# Designing an antibody Fv against a DUF2188 protein

The target is a DUF2188 domain-containing protein from Alphaproteobacteria.

Target sequence: MATAAIHIVPDDSFDDWIVRGDIGDEFGHYPTREAAERVAEAIAQQRETELVVHLPDGRTTCRSFAKGWLARLFRR

Starting Fv, numbered sequentially along each chain: VH: EVKLVESGEGLVKPGGSLKLSCAASGFTFSSYRMSWVRQTPEKRLDWVAYISRGGSSTYYADTVKGRFTISRDNARNTLYLQMSSLKSEDTAMYYCTRGMDARYYLYMDVWGTGTTVTVSS VL: DIVMTQSQKFMSTSVGDRVSVTCKASQNILDDLAWYQQKSGQSPKVVIYSASDRYSGVPDRFTGSGSGTDFTLTISNVQSEDLAEYFCHQSFTFPQTFGGGTKLEIK

Predicted complex (target, then binder):
Amino acid sequence: MATAAIHIVPDDSFDDWIVRGDIGDEFGHYPTREAAERVAEAIAQQRETELVVHLPDGRTTCRSFAKGWLARLFRR
Amino acid sequence: EVKLVESGEGLVKPGGSLKLSCAASGFTFSSYRMSWVRQTPEKRLDWVAYISRGGSSTYYADTVKGRFTISRDNARNTLYLQMSSLKSEDTAMYYCTRGMDARYYLYMDVWGTGTTVTVSS
Amino acid sequence: DIVMTQSQKFMSTSVGDRVSVTCKASQNILDDLAWYQQKSGQSPKVVIYSASDRYSGVPDRFTGSGSGTDFTLTISNVQSEDLAEYFCHQSFTFPQTFGGGTKLEIK
């Protein structure tokens, strides 16, 4: 099973960008989306999991840092 | 001149309560994230609590979670820390701090003069 | 929690010397590190942020370096007013954490 995804969520008043896990365990609050993405990418890369960005309009984007067998195959 | 001045110092018994205030002046208070940081008698710096500019988001150190409440009144340029169920390990100098955005993260560019909380039987 | 370790509790130096204060993070914190100076009887003051950027008004003899887990504050041409305790601080993730401090003494 893949590890828990890392989420970037704007707070209710759009003051902060919050980096958290699947169950709402908060890693930190950041002044900009760019700052939150920088931290969340580092965490998601280390944990080899997905990064989900929740936009203010309700859309989401997803990037995967999970290693797959196809990636291992291409590296050989 | 940018200033942060804490007040509300006290000597309290374990289990007691105390409310700290921090008066801000010389800057647009509502534009800044704020924190409380304490310094123990051993001079260790412990971050205590964080609050967002509008007050909608807060975060607490595990050692104070459920016992302390950070809040702000932007109309009065004041930051608060309500402390309850106080323990001897809460004895410290408490600093009000202004968070400055370093583009990617926060650092504390203005610190208050500090106010002392002593918890002893 | 990210543990910030300053292995040198005390350092002695002389005016005009070069001294380096080290800080090690228990995990990669990118460059989300600040250095604070605290003189006796005063509140801490930030001297370096983003690992290497000098705060406004800080003399250029203060230099921050490093990234990831290993960070250094270097003071060249040490002056008597640099007598202080120096703390590193990370805000990469909550809880924000500080190093234990390094007290710089001037001979």

Every structure and binding outcome here is a computed prediction, with no experiment behind it.

## The strand and helix contacts

Round 1. What's the binding verdict on VH tyrosine 59 to histidine?

Prediction: Unfavorable, with weaker binding. VH Tyr59 rests against target Glu26, whereas the histidine variant has no reliable pose to explain the loss. The starting design remains the baseline.

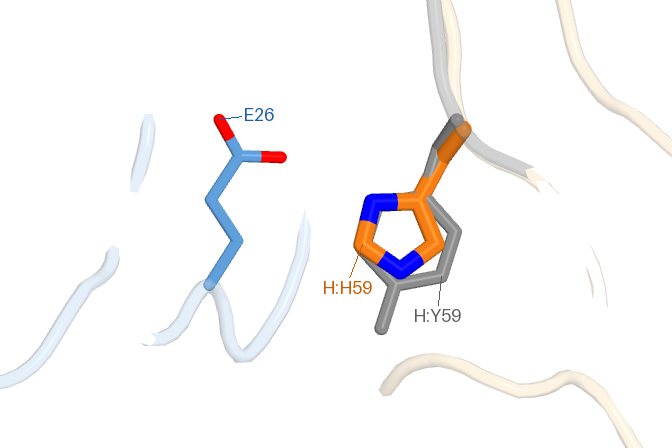
VH tyrosine 59 to histidine near Glu26, with the old side chain gray, the new one orange and target residues blue. Dashes in these pictures mark polar contacts in a single prediction; the text counts only contacts that most of the models share.

Round 2. How do VH tyrosine 104 to histidine and VH tyrosine 105 to glutamine rate together?

Prediction: Highly beneficial, most likely. VH Tyr104 hydrogen-bonds to target Glu34 and lies against Ala35 and Arg38; histidine keeps only the Arg38 contact. VH position 105 makes no lasting contact either way, and VH Arg103 loses its salt bridge to Glu34. These contacts don't explain the gain, and neither swap can take sole credit. Both enter the baseline.

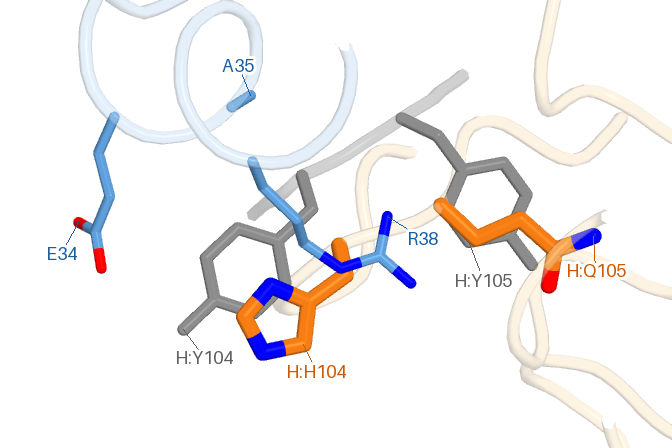
VH tyrosine 104 to histidine and tyrosine 105 to glutamine, with target Glu34, Ala35 and Arg38.

Round 3. If the binder carried VL aspartate 32 to phenylalanine, would binding get stronger?

Prediction: Yes, it would. A salt bridge to target Arg38 gives way to packing against Val39. Covering this nonpolar part of the helix may be worth more than a second acid beside VL Asp31. The swap is kept.

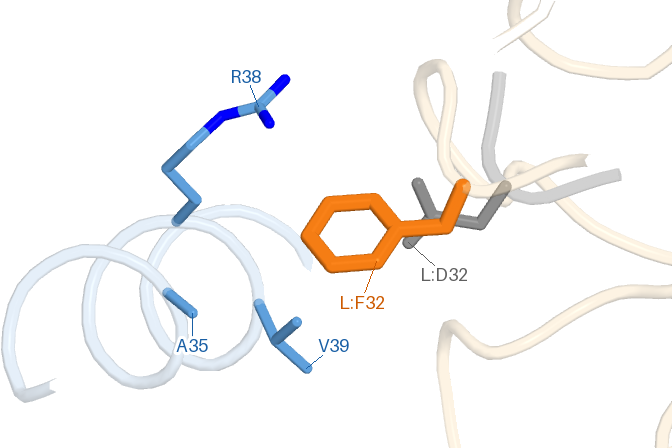
VL aspartate 32 to phenylalanine, with target Ala35, Arg38 and Val39.

## The acidic loop and the aromatic contacts

Round 4. What's the verdict on VH tyrosine 50 to aspartate with VH serine 57 to isoleucine?

Prediction: Unfavorable, with weaker binding. VH Tyr50 hydrogen-bonds to target Asp16 and packs against His29, which aspartate only grazes. Isoleucine trades serine's hydrogen bond to Asp11 for packing on Asp11, Ile18 and His29. Losing two donors while adding negative charge probably suits this acidic loop poorly. The baseline stands.

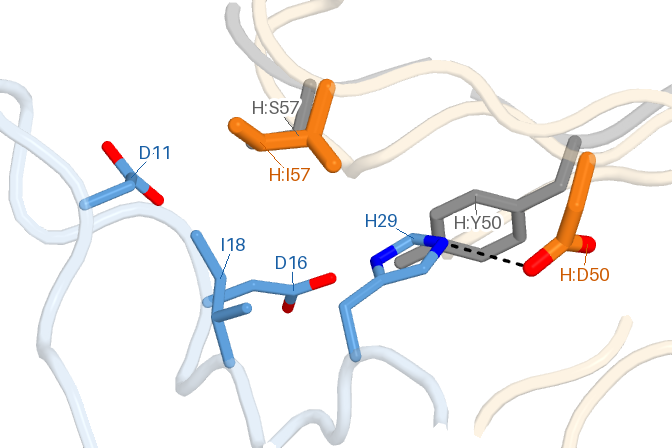
VH tyrosine 50 to aspartate and serine 57 to isoleucine, with target Asp11, Asp16, Ile18 and His29.

Round 5. How do VL leucine 30 to arginine and VL phenylalanine 92 to lysine rate?

Prediction: Very harmful, most likely. VL Leu30 covers target Arg38 and Ala42, while VL Phe92 covers Val39, Ala42 and Ile43. The variant docks differently, with no stable contact for arginine and lysine just brushing Ile23 and Gly24. Positive charges seem ill suited to a greasy patch beside Arg38. Neither is kept.

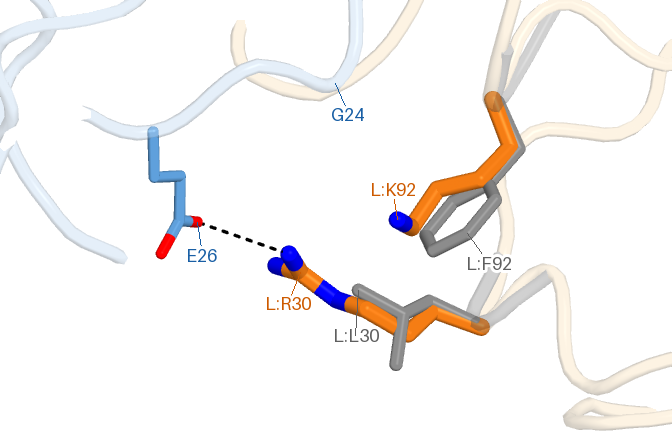
VL leucine 30 to arginine and phenylalanine 92 to lysine, with target Gly24 and Glu26 and the old binder overlaid on the new pose.

Round 6. Would VH arginine 53 to serine with VL phenylalanine 94 to tyrosine strengthen binding?

Prediction: No, it would stay about the same. Serine hydrogen-bonds to target Asp15 but gives up arginine's salt bridge. Tyrosine preserves the backbone pairing with Phe27 and adds hydrogen bonds to His29. The effects may cancel or both be small. The baseline is unchanged.

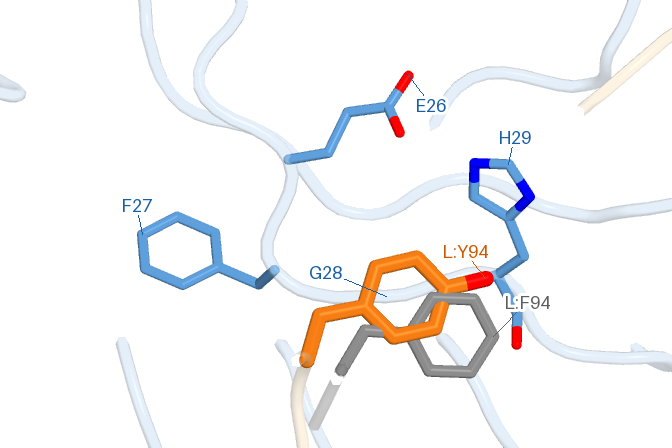
VL phenylalanine 94 to tyrosine, with target Phe27, Gly28 and His29.

Round 7. What's the verdict on VH tyrosine 50 to tryptophan?

Prediction: Indifferent, with no real change. Tryptophan still leans on target His29 but loses the hydrogen bond to Asp16, suggesting that a ring matters more here than that bond. Tyrosine stays.

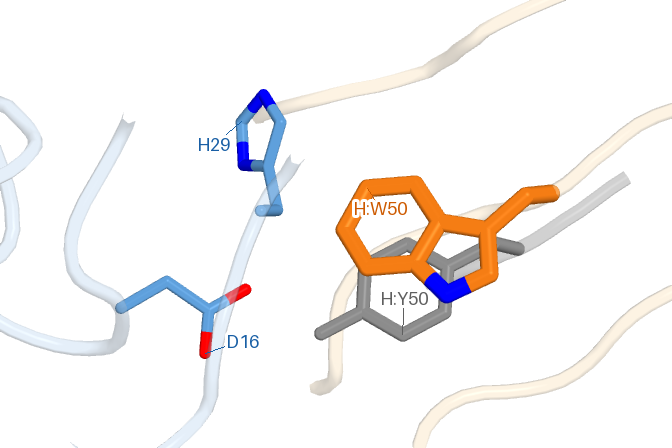
VH tyrosine 50 to tryptophan, with target Asp16 and His29.

Round 8. How do VH tyrosine 59 to asparagine, VL leucine 30 to phenylalanine and VL threonine 93 to serine rate?

Prediction: Very harmful, most likely. The original residues touch target Glu26 (lightly), Arg38 and Ala42, and Phe27, respectively. The variant finds no dependable pose, so blame cannot be assigned, though this echoes the earlier replacement of VH Tyr59. All three are dropped.

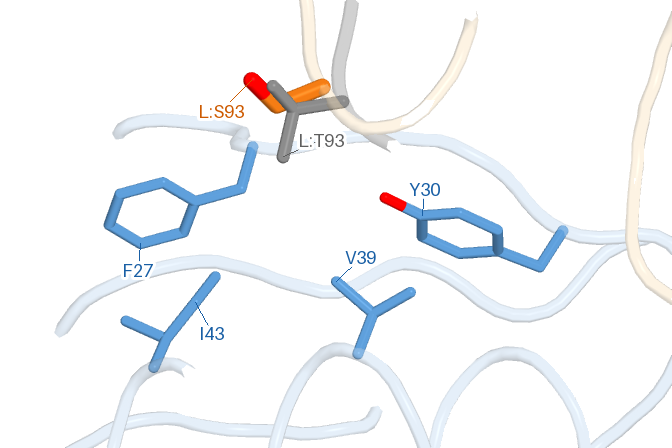
VL threonine 93 to serine, with target Phe27, Tyr30, Val39 and Ile43.

Round 9. Would VH glycine 55 to leucine, VH aspartate 101 to glutamate and VL phenylalanine 94 to tyrosine strengthen binding?

Prediction: Yes, they would. Glycine's faint contact with target Asp15 disappears, glutamate packs on Pro31 as aspartate did, and tyrosine adds Phe27 packing and a hydrogen bond to the His29 backbone. VH Gly54 and VH Ser56 gain hydrogen bonds to Ser13, so CDR-H2 may sit better. No swap is isolated here, and all three join the baseline.

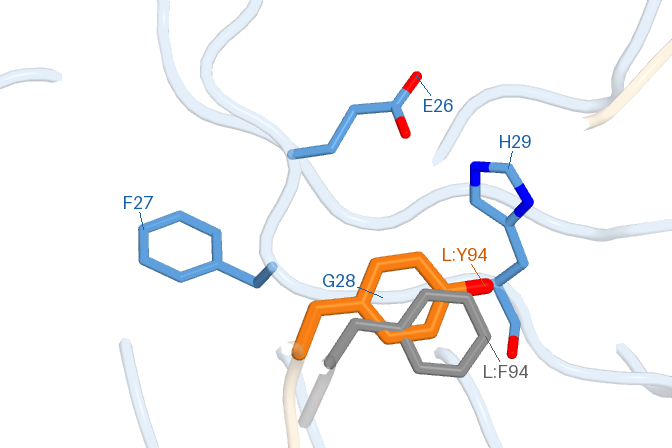
VL phenylalanine 94 to tyrosine, with target Glu26, Phe27, Gly28 and His29.

## Around the target's charged residues

Round 10. What's the verdict on VH serine 52 to glutamate?

Prediction: Indifferent, with little change. Serine skims target Asp11, Asp15 and Asp16. Glutamate brings negative charge close to all three, but hydrogen-bonds to Ser13 and packs on Asp15, perhaps offsetting the repulsion. Serine stays.

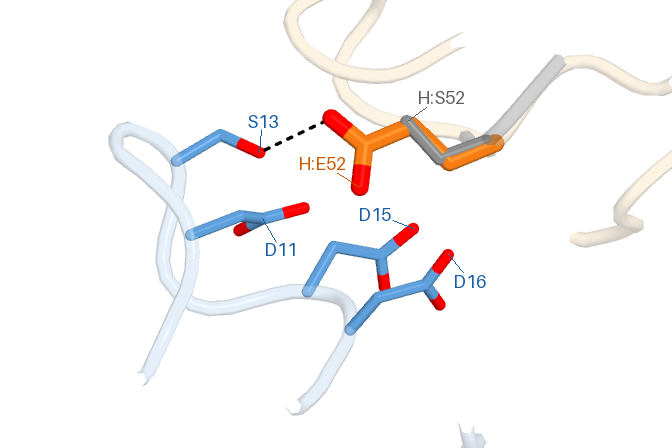
VH serine 52 to glutamate, with target Asp11, Ser13, Asp15 and Asp16.

Round 11. How does VH histidine 104 to arginine rate?

Prediction: Very harmful, most likely. In the current baseline, histidine hydrogen-bonds to target Thr32 and packs on Thr32 and Glu34. Arginine forms a salt bridge with Glu34 but loses Thr32, while CDR-H2 sheds bonds to Ser13 and VH Leu106 leaves Pro31. The longer side chain may unsettle the wider interface. Histidine stays.

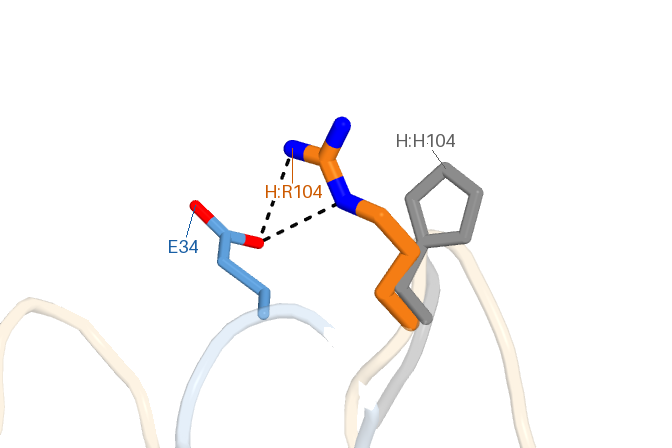
VH histidine 104 to arginine near target Glu34, with the old binder overlaid on the new pose.

Round 12. Would VH arginine 33 to lysine, VL leucine 30 to phenylalanine and VL threonine 93 to lysine strengthen binding?

Prediction: No, it would weaken sharply. VH Arg33 forms salt bridges with target Asp15 and Asp16 and rests on Pro31; the two VL residues cover the helix and Phe27. Lysine may not reproduce arginine's branched bonding, but with no credible pose the cause is unresolved. None is kept.

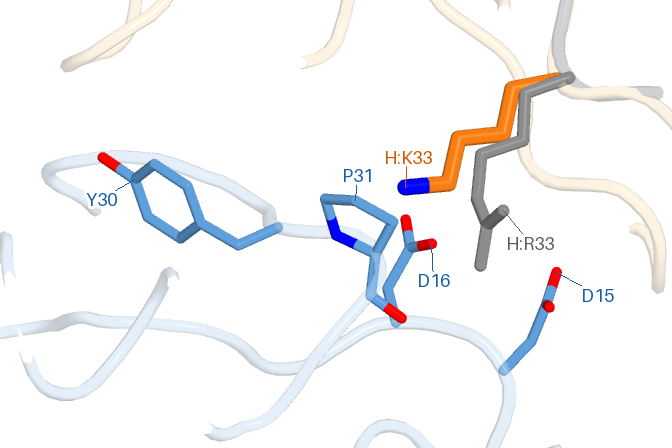
VH arginine 33 to lysine, with target Asp15, Asp16 and Pro31 and the variant overlaid on the earlier pose.

Round 13. What's the verdict on VH serine 57 to arginine, VL aspartate 31 to glutamine and VL tyrosine 94 to valine?

Prediction: Strongly unfavorable, with much weaker binding. The swaps replace a hydrogen-bond partner of target Asp11, a salt-bridge partner of Arg38 and the ring lying along Phe27 to His29. No trustworthy pose emerges, and any of them could be responsible. The baseline holds.

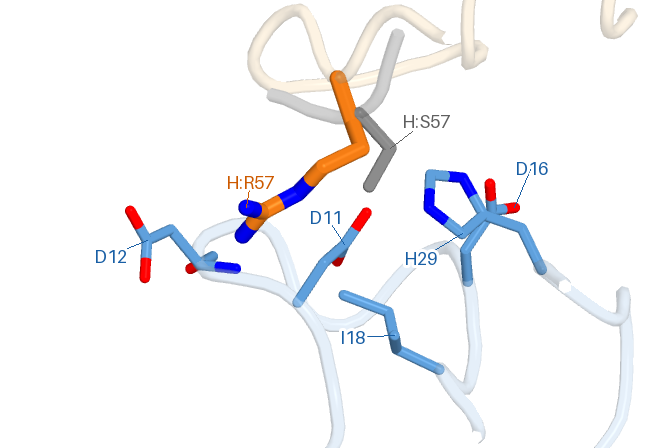
VH serine 57 to arginine, with target Asp11, Asp16 and His29 and the variant overlaid on the earlier pose.

## The tip of CDR-H2 and the light-chain loops

Round 14. How do VH glycine 54 to lysine and VL phenylalanine 92 to serine rate?

Prediction: Very harmful, most likely. The pose shifts. Lysine packs on target Ser13 but lacks glycine's backbone bonds to Ser13 and Asp15. Serine loses phenylalanine's packing on Val39 and Ala42 and its backbone bond to Tyr30. As in round 5, losing this ring may unseat the binder, though a second swap again clouds the reading. Both are dropped.

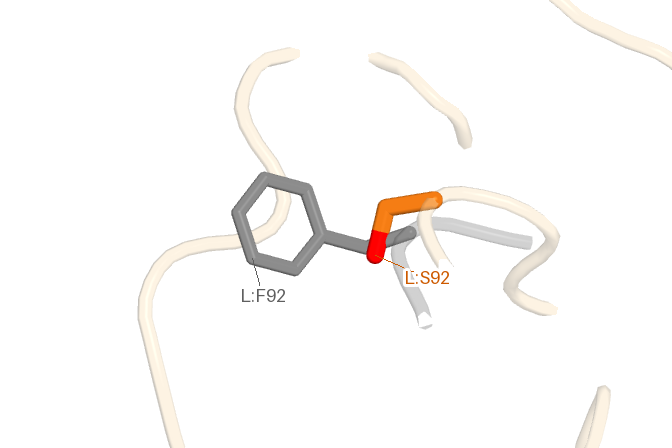
VL phenylalanine 92 to serine, with the old binder overlaid on the new pose and no target residue near enough to draw.

Round 15. Would VL tyrosine 94 to phenylalanine strengthen binding?

Prediction: No, it would stay about the same. The hydrogen bond to target His29 goes, but backbone pairing with Phe27 and packing on Gly28 and His29 persist. The hydroxyl looks dispensable, hinting that round 9's gain owes more to its VH swaps. Tyrosine stays.

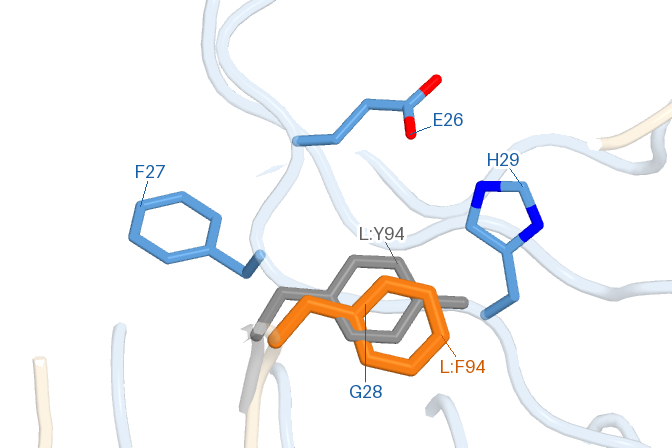
VL tyrosine 94 to phenylalanine, with target Phe27, Gly28 and His29.

Round 16. What's the verdict on VH glycine 54 to serine with VL tyrosine 94 to tryptophan?

Prediction: Indifferent, with no real change. Serine, like glycine, hydrogen-bonds to target Ser13 and Asp15. Tryptophan loses the His29 hydrogen bond but still pairs with Phe27 and covers Gly28 and His29. Both seem to do the old jobs adequately, and the baseline is unchanged.

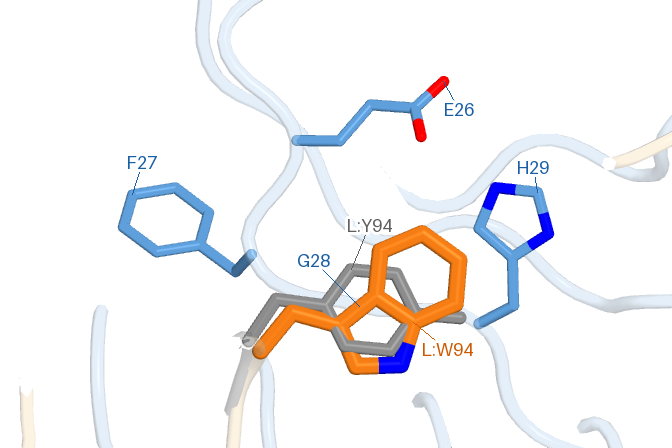
VL tyrosine 94 to tryptophan, with target Phe27, Gly28 and His29.

Round 17. How do VH leucine 106 to glutamate, VL leucine 30 to isoleucine and VL serine 91 to glutamine rate?

Prediction: Harmful, most likely. Glutamate largely gives up leucine's packing on target Pro31. Isoleucine still covers Arg38 and Ala42, and glutamine, like serine, only grazes Tyr30. Lost nonpolar contact at Pro31 is a plausible cause, though CDR-H2 also loses bonds to Ser13 and Asp15. None is kept.

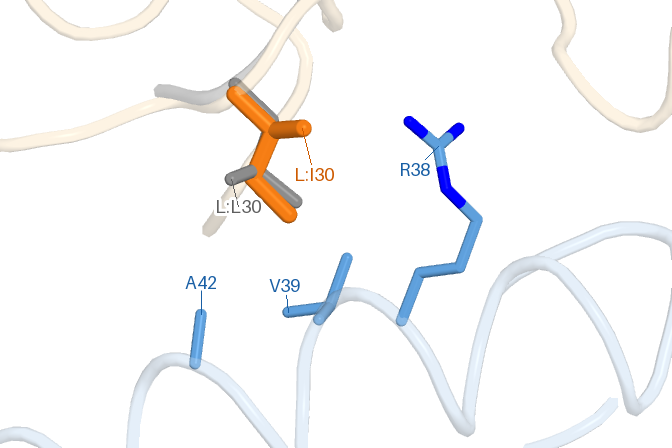
VL leucine 30 to isoleucine, with target Arg38, Val39 and Ala42.

## What this target wants

The best design is the round 9 baseline, predicted to bind far better than the start. It carries VH Leu55, Glu101, His104 and Gln105, and VL Phe32 and Tyr94.

Its sequence: VH: EVKLVESGEGLVKPGGSLKLSCAASGFTFSSYRMSWVRQTPEKRLDWVAYISRGLSSTYYADTVKGRFTISRDNARNTLYLQMSSLKSEDTAMYYCTRGMEARHQLYMDVWGTGTTVTVSS VL: DIVMTQSQKFMSTSVGDRVSVTCKASQNILDFLAWYQQKSGQSPKVVIYSASDRYSGVPDRFTGSGSGTDFTLTISNVQSEDLAEYFCHQSFTYPQTFGGGTKLEIK

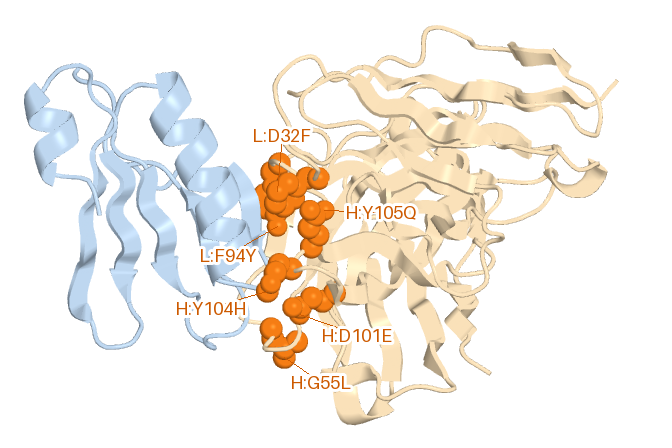
The final complex, target pale blue and binder pale orange, with side chains that differ from the start as orange spheres.

At the target's acidic loop, the predictions favor VH Arg33 against Asp15 and Asp16, an aromatic at VH 50, and small hydrogen-bonding residues at VH 54, 56 and 57. Around target Pro31 and Thr32, they favor VH Leu106 and the compact VH His104.

Along the target's helix, they favor nonpolar side chains, VL Leu30, Phe32 and Phe92, with VL Asp31 pairing with Arg38. Along its strand, they favor keeping VH Tyr59 and VL Thr93, and any of phenylalanine, tyrosine or tryptophan at VL 94.

They disfavor arginine at VH 104 and, on evidence from combined swaps, charged or polar replacements for the residues covering target Val39, Ala42 and Pro31. An extra salt bridge alone is no guarantee of better predicted binding.